# Mutating a nanobody against a RimI-like acetylase

The target is the ribosomal protein S18 acetylase RimI-like enzyme from Armatimonas.

Target sequence: MTIRDARPDEAGRIYAITRSAFLEYASDVPPPSALFETEAEVVKELAAGNHHALLAERDGKALGCVRYELDRRGLHFFRLAVLPSARRQGVAKALLARLEEVGRAHEKSRLWCHVRPKVSRNVALYESVGYALNGEDVMVRNGFVIPVGVMEKWL

Starting nanobody, numbered sequentially along the chain: EVQLLESGGGEVQPGGSLRLSCAASGFTSSNSVESWYRQAPGKQREWVSTIISGGGTLYAESVKGRFTISRDNAKNTLYLQMSSLRAEDTAVYYCAKWTLSSPRSSEKGNFYWGQGTLVTVKP

Predicted complex (target, then binder):
């Protein structure tokens, strides 16, 4: 398994992997925010250099990806996506490990993401590699109250 | 004004087919997820199907292989093609639309319902 930087011209591939990985949660209330993206938006953000992407591959086949941005708050990653066929092979942990290397290379002391705390599979994954839930909040929209948290790891 | 308007419900024999439509108007964002839900008499509302940007679809197990969700972007209309209908499919069918102002972590969004259209599968 190889983890590498995705090129900006691979934005369509990043979009497709993300959609495929999140589609099974389309019935969640509300649906994952990843399912609201358009390919044009992903192309635009990667081409502009506002977002970056890591791609996990084996034998030229995609296994998963993750996107991130760097700012004064650290390395913020989002859309951690593992294809259903590639699950339980350590792909998510490998992507997270590479994000730490990127963070250190850019002198960031903090990696963080948003999580829905009630989706226990995501929280457990992040905790297993040294992230901690820091604070809880809620999002209210049209009568829905959605717990939202920050998972963070200090380097 | 935001509006979702369902049509196409009616009475049908077991094994029959119906096509439901949901016309959307007044929406300003293309970043949306659209769904069908149904509510049978005396039961809780249940999810039926969802279509996402780019055309990905997901179905409840009870309708897989019998129902097809689709949309016509030019007409801003969501469809549910129902076939092989059964008595347990009798319900009021609602279309629903989720919108987000941003797909990122500071998600601010809205959820909209139509008024529903009744589907009755006769014995």
């Amino acid at each position: 398994m190889t983890i590498r930087d995705a090129r900006p011209d691979e934005a369509g591939r990043i979009y497709a992997i993300t959609r495929s990985a999140f589609l099974e949660y389309a019935s969640d209330v509300p649906p994952p925010s990843a399912l609201f993206e358009t390919e044009a938006e992903v192309v635009k953000e990667l081409a502009a250099g506002n977002h970056h992407a890591l791609l996990a591959e084996r034998d030229g086949k995609a296994l998963g990806c993750v996107r991130y941005e760097l700012d004064r708050r650290g390395l913020h990653f989002f859309r951690l996506a593992v294809l259903p066929s590639a699950r339980r092979q350590g792909v998510a942990k490998a992507l997270l490990a590479r994000l730490e290397e990127v963070g250190r290379a850019h002198e960031k002391s903090r990696l963080w993401c948003h999580v829905r705390p009630k989706v226990s599979r995501n929280v457990a994954l992040y905790e297993s590699v040294g992230y901690a839930l820091n604070g809880e909040d809620v999002m209210v929209r049209n009568g829905f109250v959605i717990p939202v948290g920050v998972m963070e790891k200090w380097l | 004004e935001v509006q979702l308007l369902e049509s196409g419900g009616g009475e049908v024999q077991p094994g029959g087919s119906l096509r439901l439509s949901c016309a959307a108007s007044g929406f300003t964002s293309s970043n949306s997820v659209e769904s069908w839900y149904r509510q049978a008499p005396g039961k809780q509302r249940e999810w039926v199907s969802t279509i996402i940007s780019g055309g990905g679809t997901l179905y409840a197990e009870s309708v897989k292989g019998r129902f097809t969700i689709s949309r016509d972007n030019a007409k801003n209309t969501l469809y549910l093609q129902m076939s092989s209908l059964r008595a347990e499919d009798t319900a009021v069918y609602y279309c629903a639309k989720w919108t987000l102002s941003s797909p990122r972590s500071s998600e601010k969004g809205n959820f909209y319902w139509g008024q529903g259209t009744l589907v009755t599968v006769k014995p």

Every structure and binding verdict here comes from a computed prediction, not a measurement.

## 1. W98S

Trp98, in the nanobody's CDR3 loop, rests against the target's Val29, Pro30, Pro31 and Phe36. What is the predicted verdict on W98S?

Strongly detrimental, so the starting design remains the incumbent. The mutant cannot be placed reliably on the target. Serine is probably too small and polar to cover this hydrophobic patch.

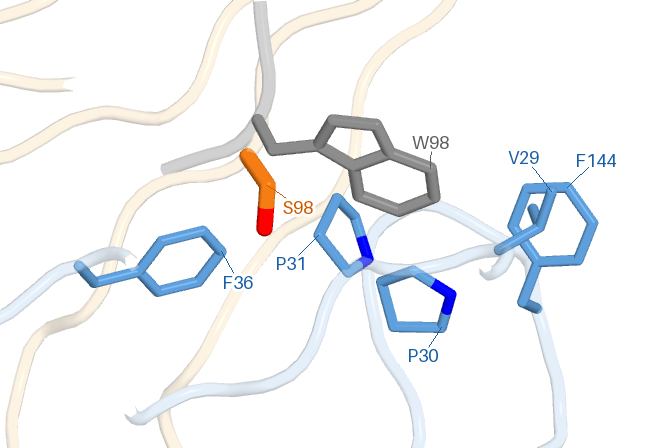
W98S, with the old side chain gray, the new one orange, and target Val29, Pro30, Pro31, Phe36 and Phe144 blue. Only one of the repeated predictions is pictured each time, with dashes for its possible hydrogen bonds; only those that persist from model to model count as bonds in the text.

## 2. V33I

Val33 in CDR1 nestles against target Pro31, Leu35 and Phe36. Briefly, what does V33I do to predicted binding?

It impairs it, and valine stays. The modelled pose becomes uncertain, perhaps because the site has little room for an extra carbon.

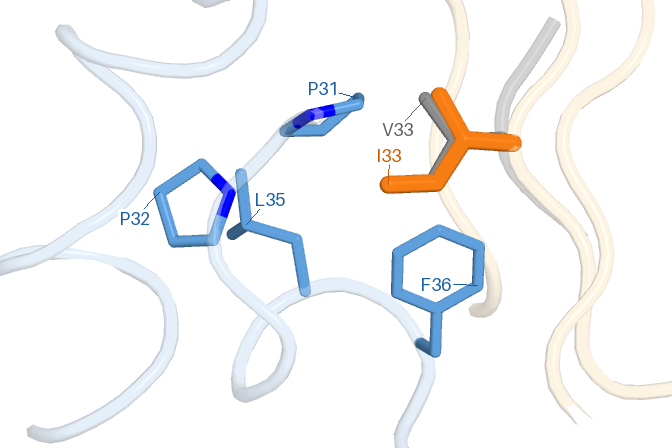
V33I beside target Pro31, Pro32, Leu35 and Phe36.

## 3. W98F/N110D

Trp98 covers the target's Val29–Pro31 stretch and Phe36, while Asn110 in CDR3 grazes target Arg141 and Asn142. Is W98F/N110D bad news for binding?

Yes, the prediction is far worse, and both mutations are dropped. No dependable pose emerges. Phenylalanine may cover too little of the patch, although the aspartate could also contribute.

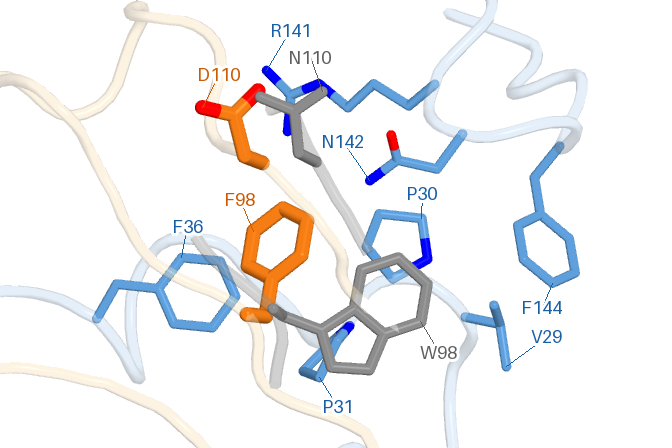
W98F/N110D with target Pro30, Pro31, Phe36, Arg141 and Asn142.

## 4. L100E/G109T/N110T

In CDR3, Leu100 leans on target Ser33 and Phe36, while Gly109 and Asn110 skim target Arg141. If the incumbent acquires L100E/G109T/N110T, which way is binding expected to move?

Downward, so the incumbent holds. The new contacts are uncertain, but a charge beside Phe36 is one plausible cost.

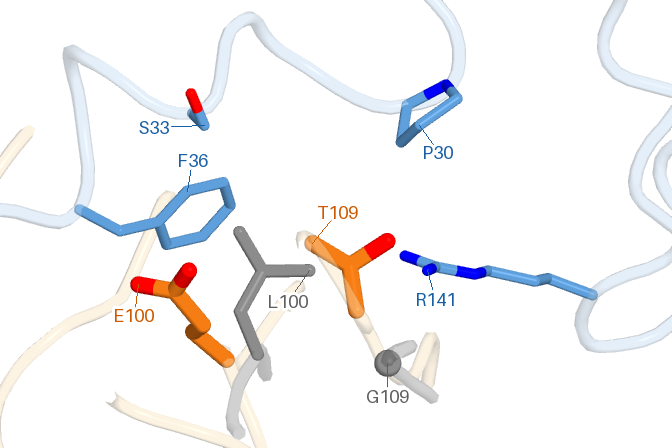
L100E and G109T near target Pro30, Ser33, Phe36 and Arg141.

## 5. G55D/T99Y/R104K

Arg104 in CDR3 makes a salt bridge to target Glu69, hydrogen-bonds to His76 and lies against Phe78. Gly55 (CDR2) and Thr99 (CDR3) just brush target Arg19 and Phe36, respectively. Does G55D/T99Y/R104K make the binder less effective?

Yes, far less in the prediction, and it is discarded. Its placement is unresolved. Lysine may fail to reproduce the contacts of arginine's flat guanidinium group, though any of the three mutations could be responsible.

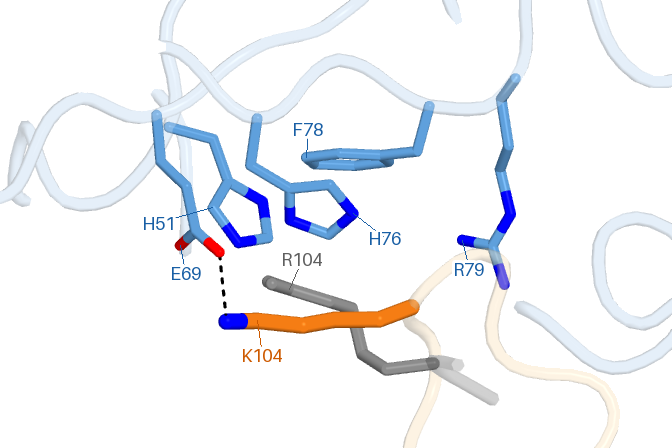
R104K among target Glu69, His76, Phe78 and Arg79.

## 6. S53P/F111M

Ser53 in CDR2 hydrogen-bonds through its backbone to target Tyr15. Phe111 in CDR3 does likewise to target Asn142 and also contacts Phe144. What is the computed verdict on S53P/F111M?

Beneficial, making this the new incumbent. Pro53 trades the Tyr15 bond for packing against target Phe36, and Met111 keeps both of its predecessor's contacts. Proline may also stiffen the loop, but neither mutation is tested alone.

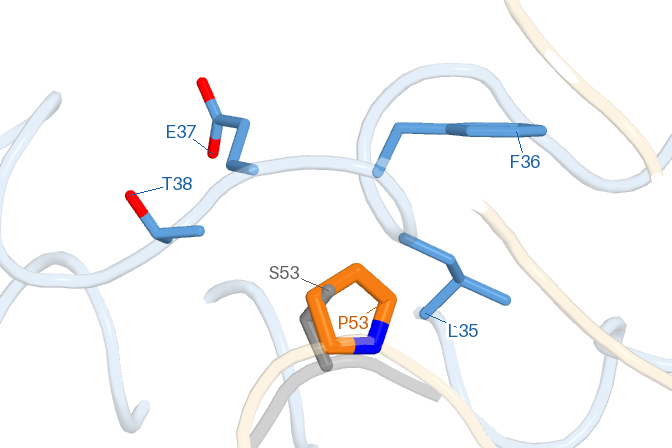
S53P beside target Leu35, Phe36, Glu37 and Thr38.

## 7. V33F/G109D/N110Y

The binder's Val33 meets target Pro31, Leu35 and Phe36. Its Gly109 grazes target Met139 and Arg141, and its Asn110 rests on that arginine. In short, how does V33F/G109D/N110Y affect modelled binding?

It impairs it severely, and nothing is kept. With no trustworthy pose, crowding at position 33 is only a guess.

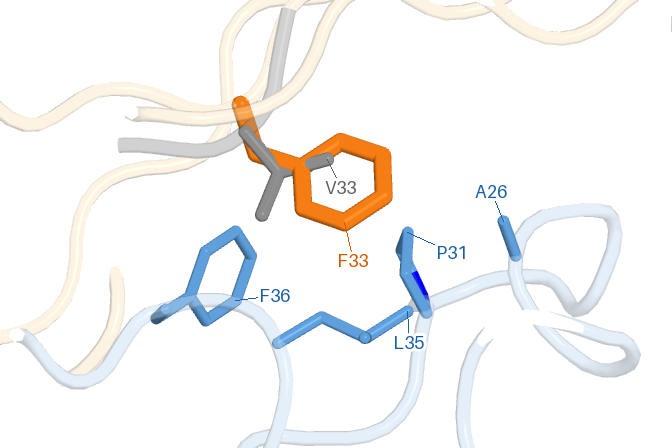
V33F with target Ala26, Pro31, Leu35 and Phe36.

## 8. T50I/Y112Q

Thr50 in CDR2 sits against target Ala26, and Tyr112 in CDR3 just reaches target Asn142. Does T50I/Y112Q spell trouble?

Yes, predicted binding falls sharply, and the incumbent stands. The mutant has no settled position. Isoleucine adds bulk and removes a hydroxyl, which may matter, as may losing the tyrosine ring.

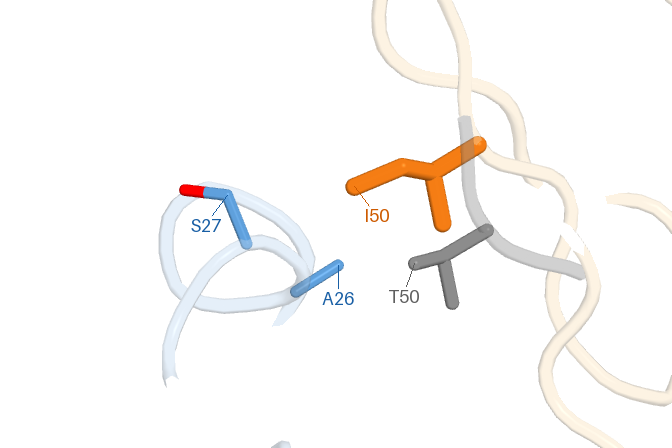
T50I next to target Ala26 and Ser27.

## 9. L58S

Leu58 in CDR2 lies across target Leu23, Glu24 and Ala26. Suppose the incumbent gains L58S: where does predicted binding go?

Upward, and the mutation is carried forward. Ser58 only brushes Leu23 and Ala26, so the contacts do not explain the gain. A small polar residue may simply sit more comfortably near Glu24.

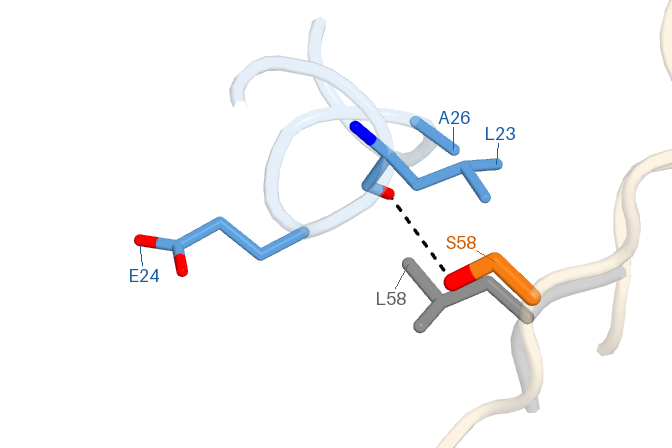
L58S beside target Leu23, Glu24 and Ala26.

## 10. S105R

Ser105 in CDR3 makes glancing contact with target His114. Does S105R weaken the binder?

No, it is predicted to be about equally effective, and serine stays. Arg105 lands near the like charge of target Arg73, apparently at little net cost.

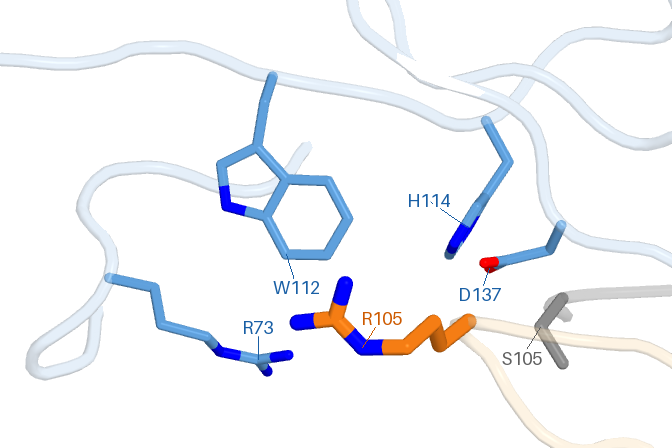
S105R near target Arg73, Trp112, His114 and Asp137.

## 11. S32D/T50D

Ser32 in CDR1 skims target Phe36, and the binder's Thr50 abuts target Ala26. How does the prediction judge S32D/T50D?

As strongly detrimental, so neither is kept. No reliable complex emerges. Carboxylates are costly to strip of water, and either could be ill suited to these nonpolar neighbours.

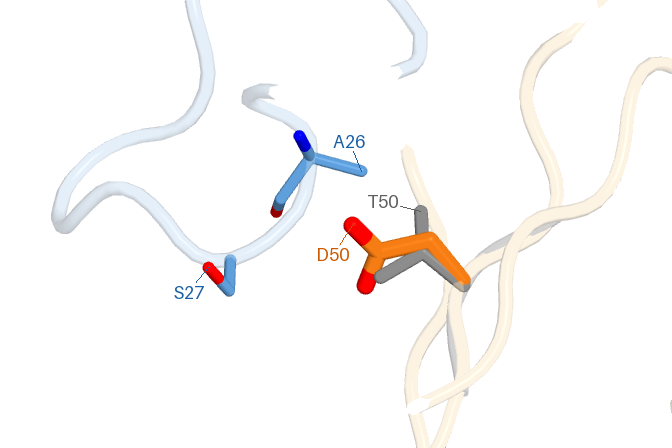
T50D, laid onto the earlier design's pose, beside target Ala26 and Ser27.

## 12. E107Q

Glu107 in CDR3 contacts target Val148. Briefly, what does E107Q do to computed binding?

Essentially nothing, and the incumbent remains. Gln107 keeps the contact, suggesting that charge matters little here. Elsewhere, the binder's Met111 loses its packing against target Phe144.

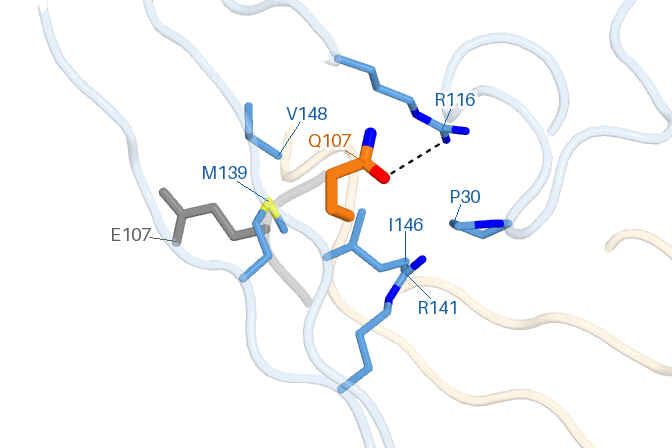
E107Q with target Arg116, Met139, Arg141 and Val148.

## 13. K108Y/G109Y/N110E

In CDR3, Lys108 and Gly109 only graze target Arg141, while Asn110 rests against and hydrogen-bonds to target Asn142. Is K108Y/G109Y/N110E bad news?

No, it is good news for predicted binding, and this mutant becomes the incumbent. Tyr109 contacts target Pro30, Phe36 and Ile146, and hydrogen-bonds to Arg116 and the Ser33 backbone. Tyr108 lies against Arg141, while Glu110 gives up the Asn142 bond. The rings probably add more than is lost, though the three effects are not separated.

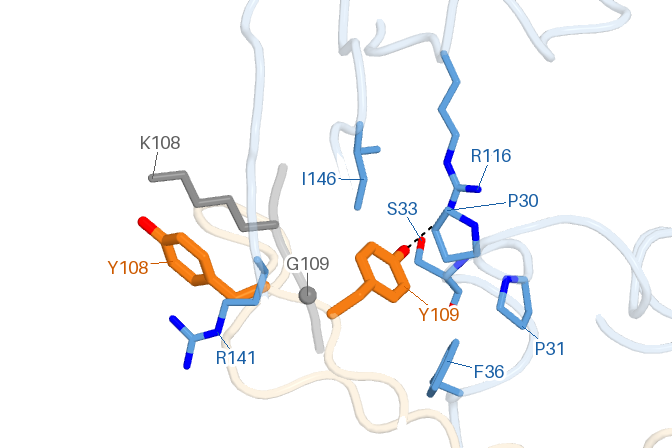
K108Y and G109Y among target Pro30, Ser33, Phe36, Arg116, Arg141 and Ile146.

## 14. V33F

The binder's Val33 still meets target Pro31, Leu35 and Phe36. If the incumbent takes V33F alone, which way does modelled binding move?

Steeply downward, so valine stays. Phe33 keeps those partners and adds target Ala26, and the binder's Tyr109 gains packing and a backbone hydrogen bond at target Pro31. Added contacts do not explain a loss, but together with V33I the result suggests a space sized for valine.

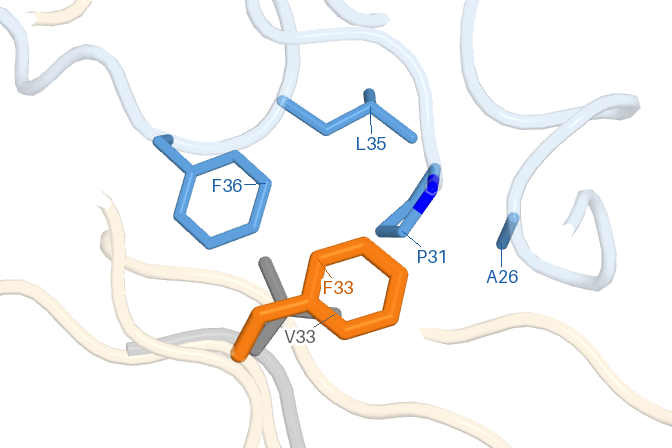
V33F amid target Ala26, Pro31, Leu35 and Phe36.

## 15. L100A/S101P/E110R

In CDR3, Leu100 touches target Ser33 and Phe36, Ser101 has no consistent partner, and Glu110 brushes target Arg141 and Asn142. Does L100A/S101P/E110R leave the binder less effective?

Yes, much less by prediction, and it is dropped. Ala100 retains only Phe36, Pro101 finds no steady partner, and Arg110 presses against the like-charged Arg141. Lost packing, repulsion and an altered loop shape could all contribute.

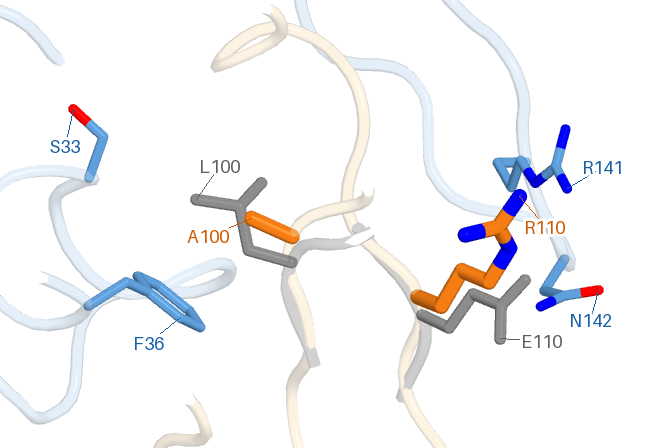
L100A and E110R with target Ser33, Phe36, Arg141 and Asn142.

## 16. L100G/Y108H/Y109N

The binder's Leu100 covers target Ser33 and Phe36, its Tyr108 meets Arg141, and its Tyr109 spans Pro30, Phe36 and Ile146 while bonding to Ser33 and Arg116. The predicted verdict on L100G/Y108H/Y109N?

Strongly detrimental, leaving the incumbent in place. Gly100 hardly reaches Phe36, His108 shifts to target Met139, and Asn109 keeps only Phe36. The combined loss of packing and hydrogen bonds is the likely cause.

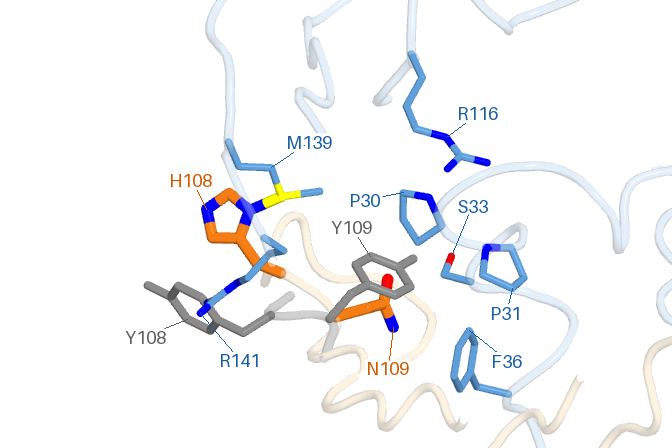
Y108H and Y109N near target Pro30, Ser33, Phe36, Arg116, Met139 and Arg141.

## 17. Y108L/Y109K

The binder's Tyr108 rests on target Arg141, and its Tyr109 links the target's Pro30, Ser33 and Phe36 with Arg116 and Ile146. In brief, what does Y108L/Y109K do to predicted binding?

It impairs it, so both tyrosines stay. Leu108 moves to target Met139. Lys109 contacts Pro30 and Phe36 and hydrogen-bonds to Ser33, but misses Arg116 and Ile146. The binder's Ser58 and Leu100 also lose packing against target Leu23 and Ser33, respectively. Lysine's long chain seems only a partial substitute for the ring, though Y108L may share the blame.

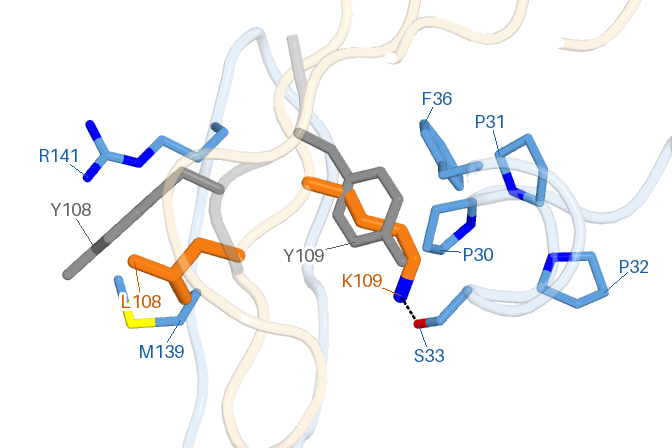
Y108L/Y109K with target Pro30, Ser33, Phe36, Met139 and Arg141.

## What this target wants

The best design is mutant 13, carrying S53P/L58S/K108Y/G109Y/N110E/F111M. Its predicted binding is far better than the starting design's, and its interface is modelled with confidence.

Final sequence: EVQLLESGGGEVQPGGSLRLSCAASGFTSSNSVESWYRQAPGKQREWVSTIIPGGGTSYAESVKGRFTISRDNAKNTLYLQMSSLRAEDTAVYYCAKWTLSSPRSSEYYEMYWGQGTLVTVKP

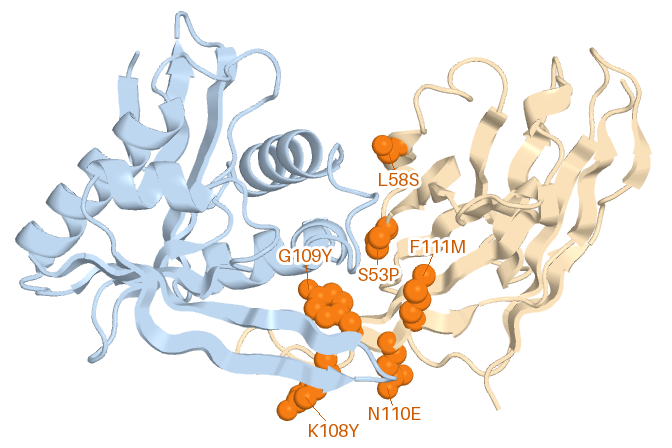
The final complex, with the target pale blue, the binder pale orange and side chains that differ from the start as orange spheres.

The predictions favor a binder that closely covers the target's hydrophobic patch at Val29, Pro30, Pro31, Leu35 and Phe36. That means a large aromatic at Trp98, a compact Val33, and nonpolar support from Ile52, Pro53 and Leu100. Tyr109 offers a ring for the same patch along with hydrogen bonds, and Tyr108 covers target Arg141.

Around this core, the favored binder keeps Asn31 bonded to target Glu41, Thr50 against Ala26, Arg104 paired with Glu69 and Met111 against Phe144, with a small polar serine at 58. Among these preferences, only those at 33, 58 and 98 rest on single mutations.

The predictions argue against enlarging Val33 or shrinking Trp98. More tentatively, they disfavor replacing Thr50, trimming Leu100, losing the paired tyrosines, or putting acidic groups against the target's nonpolar surface.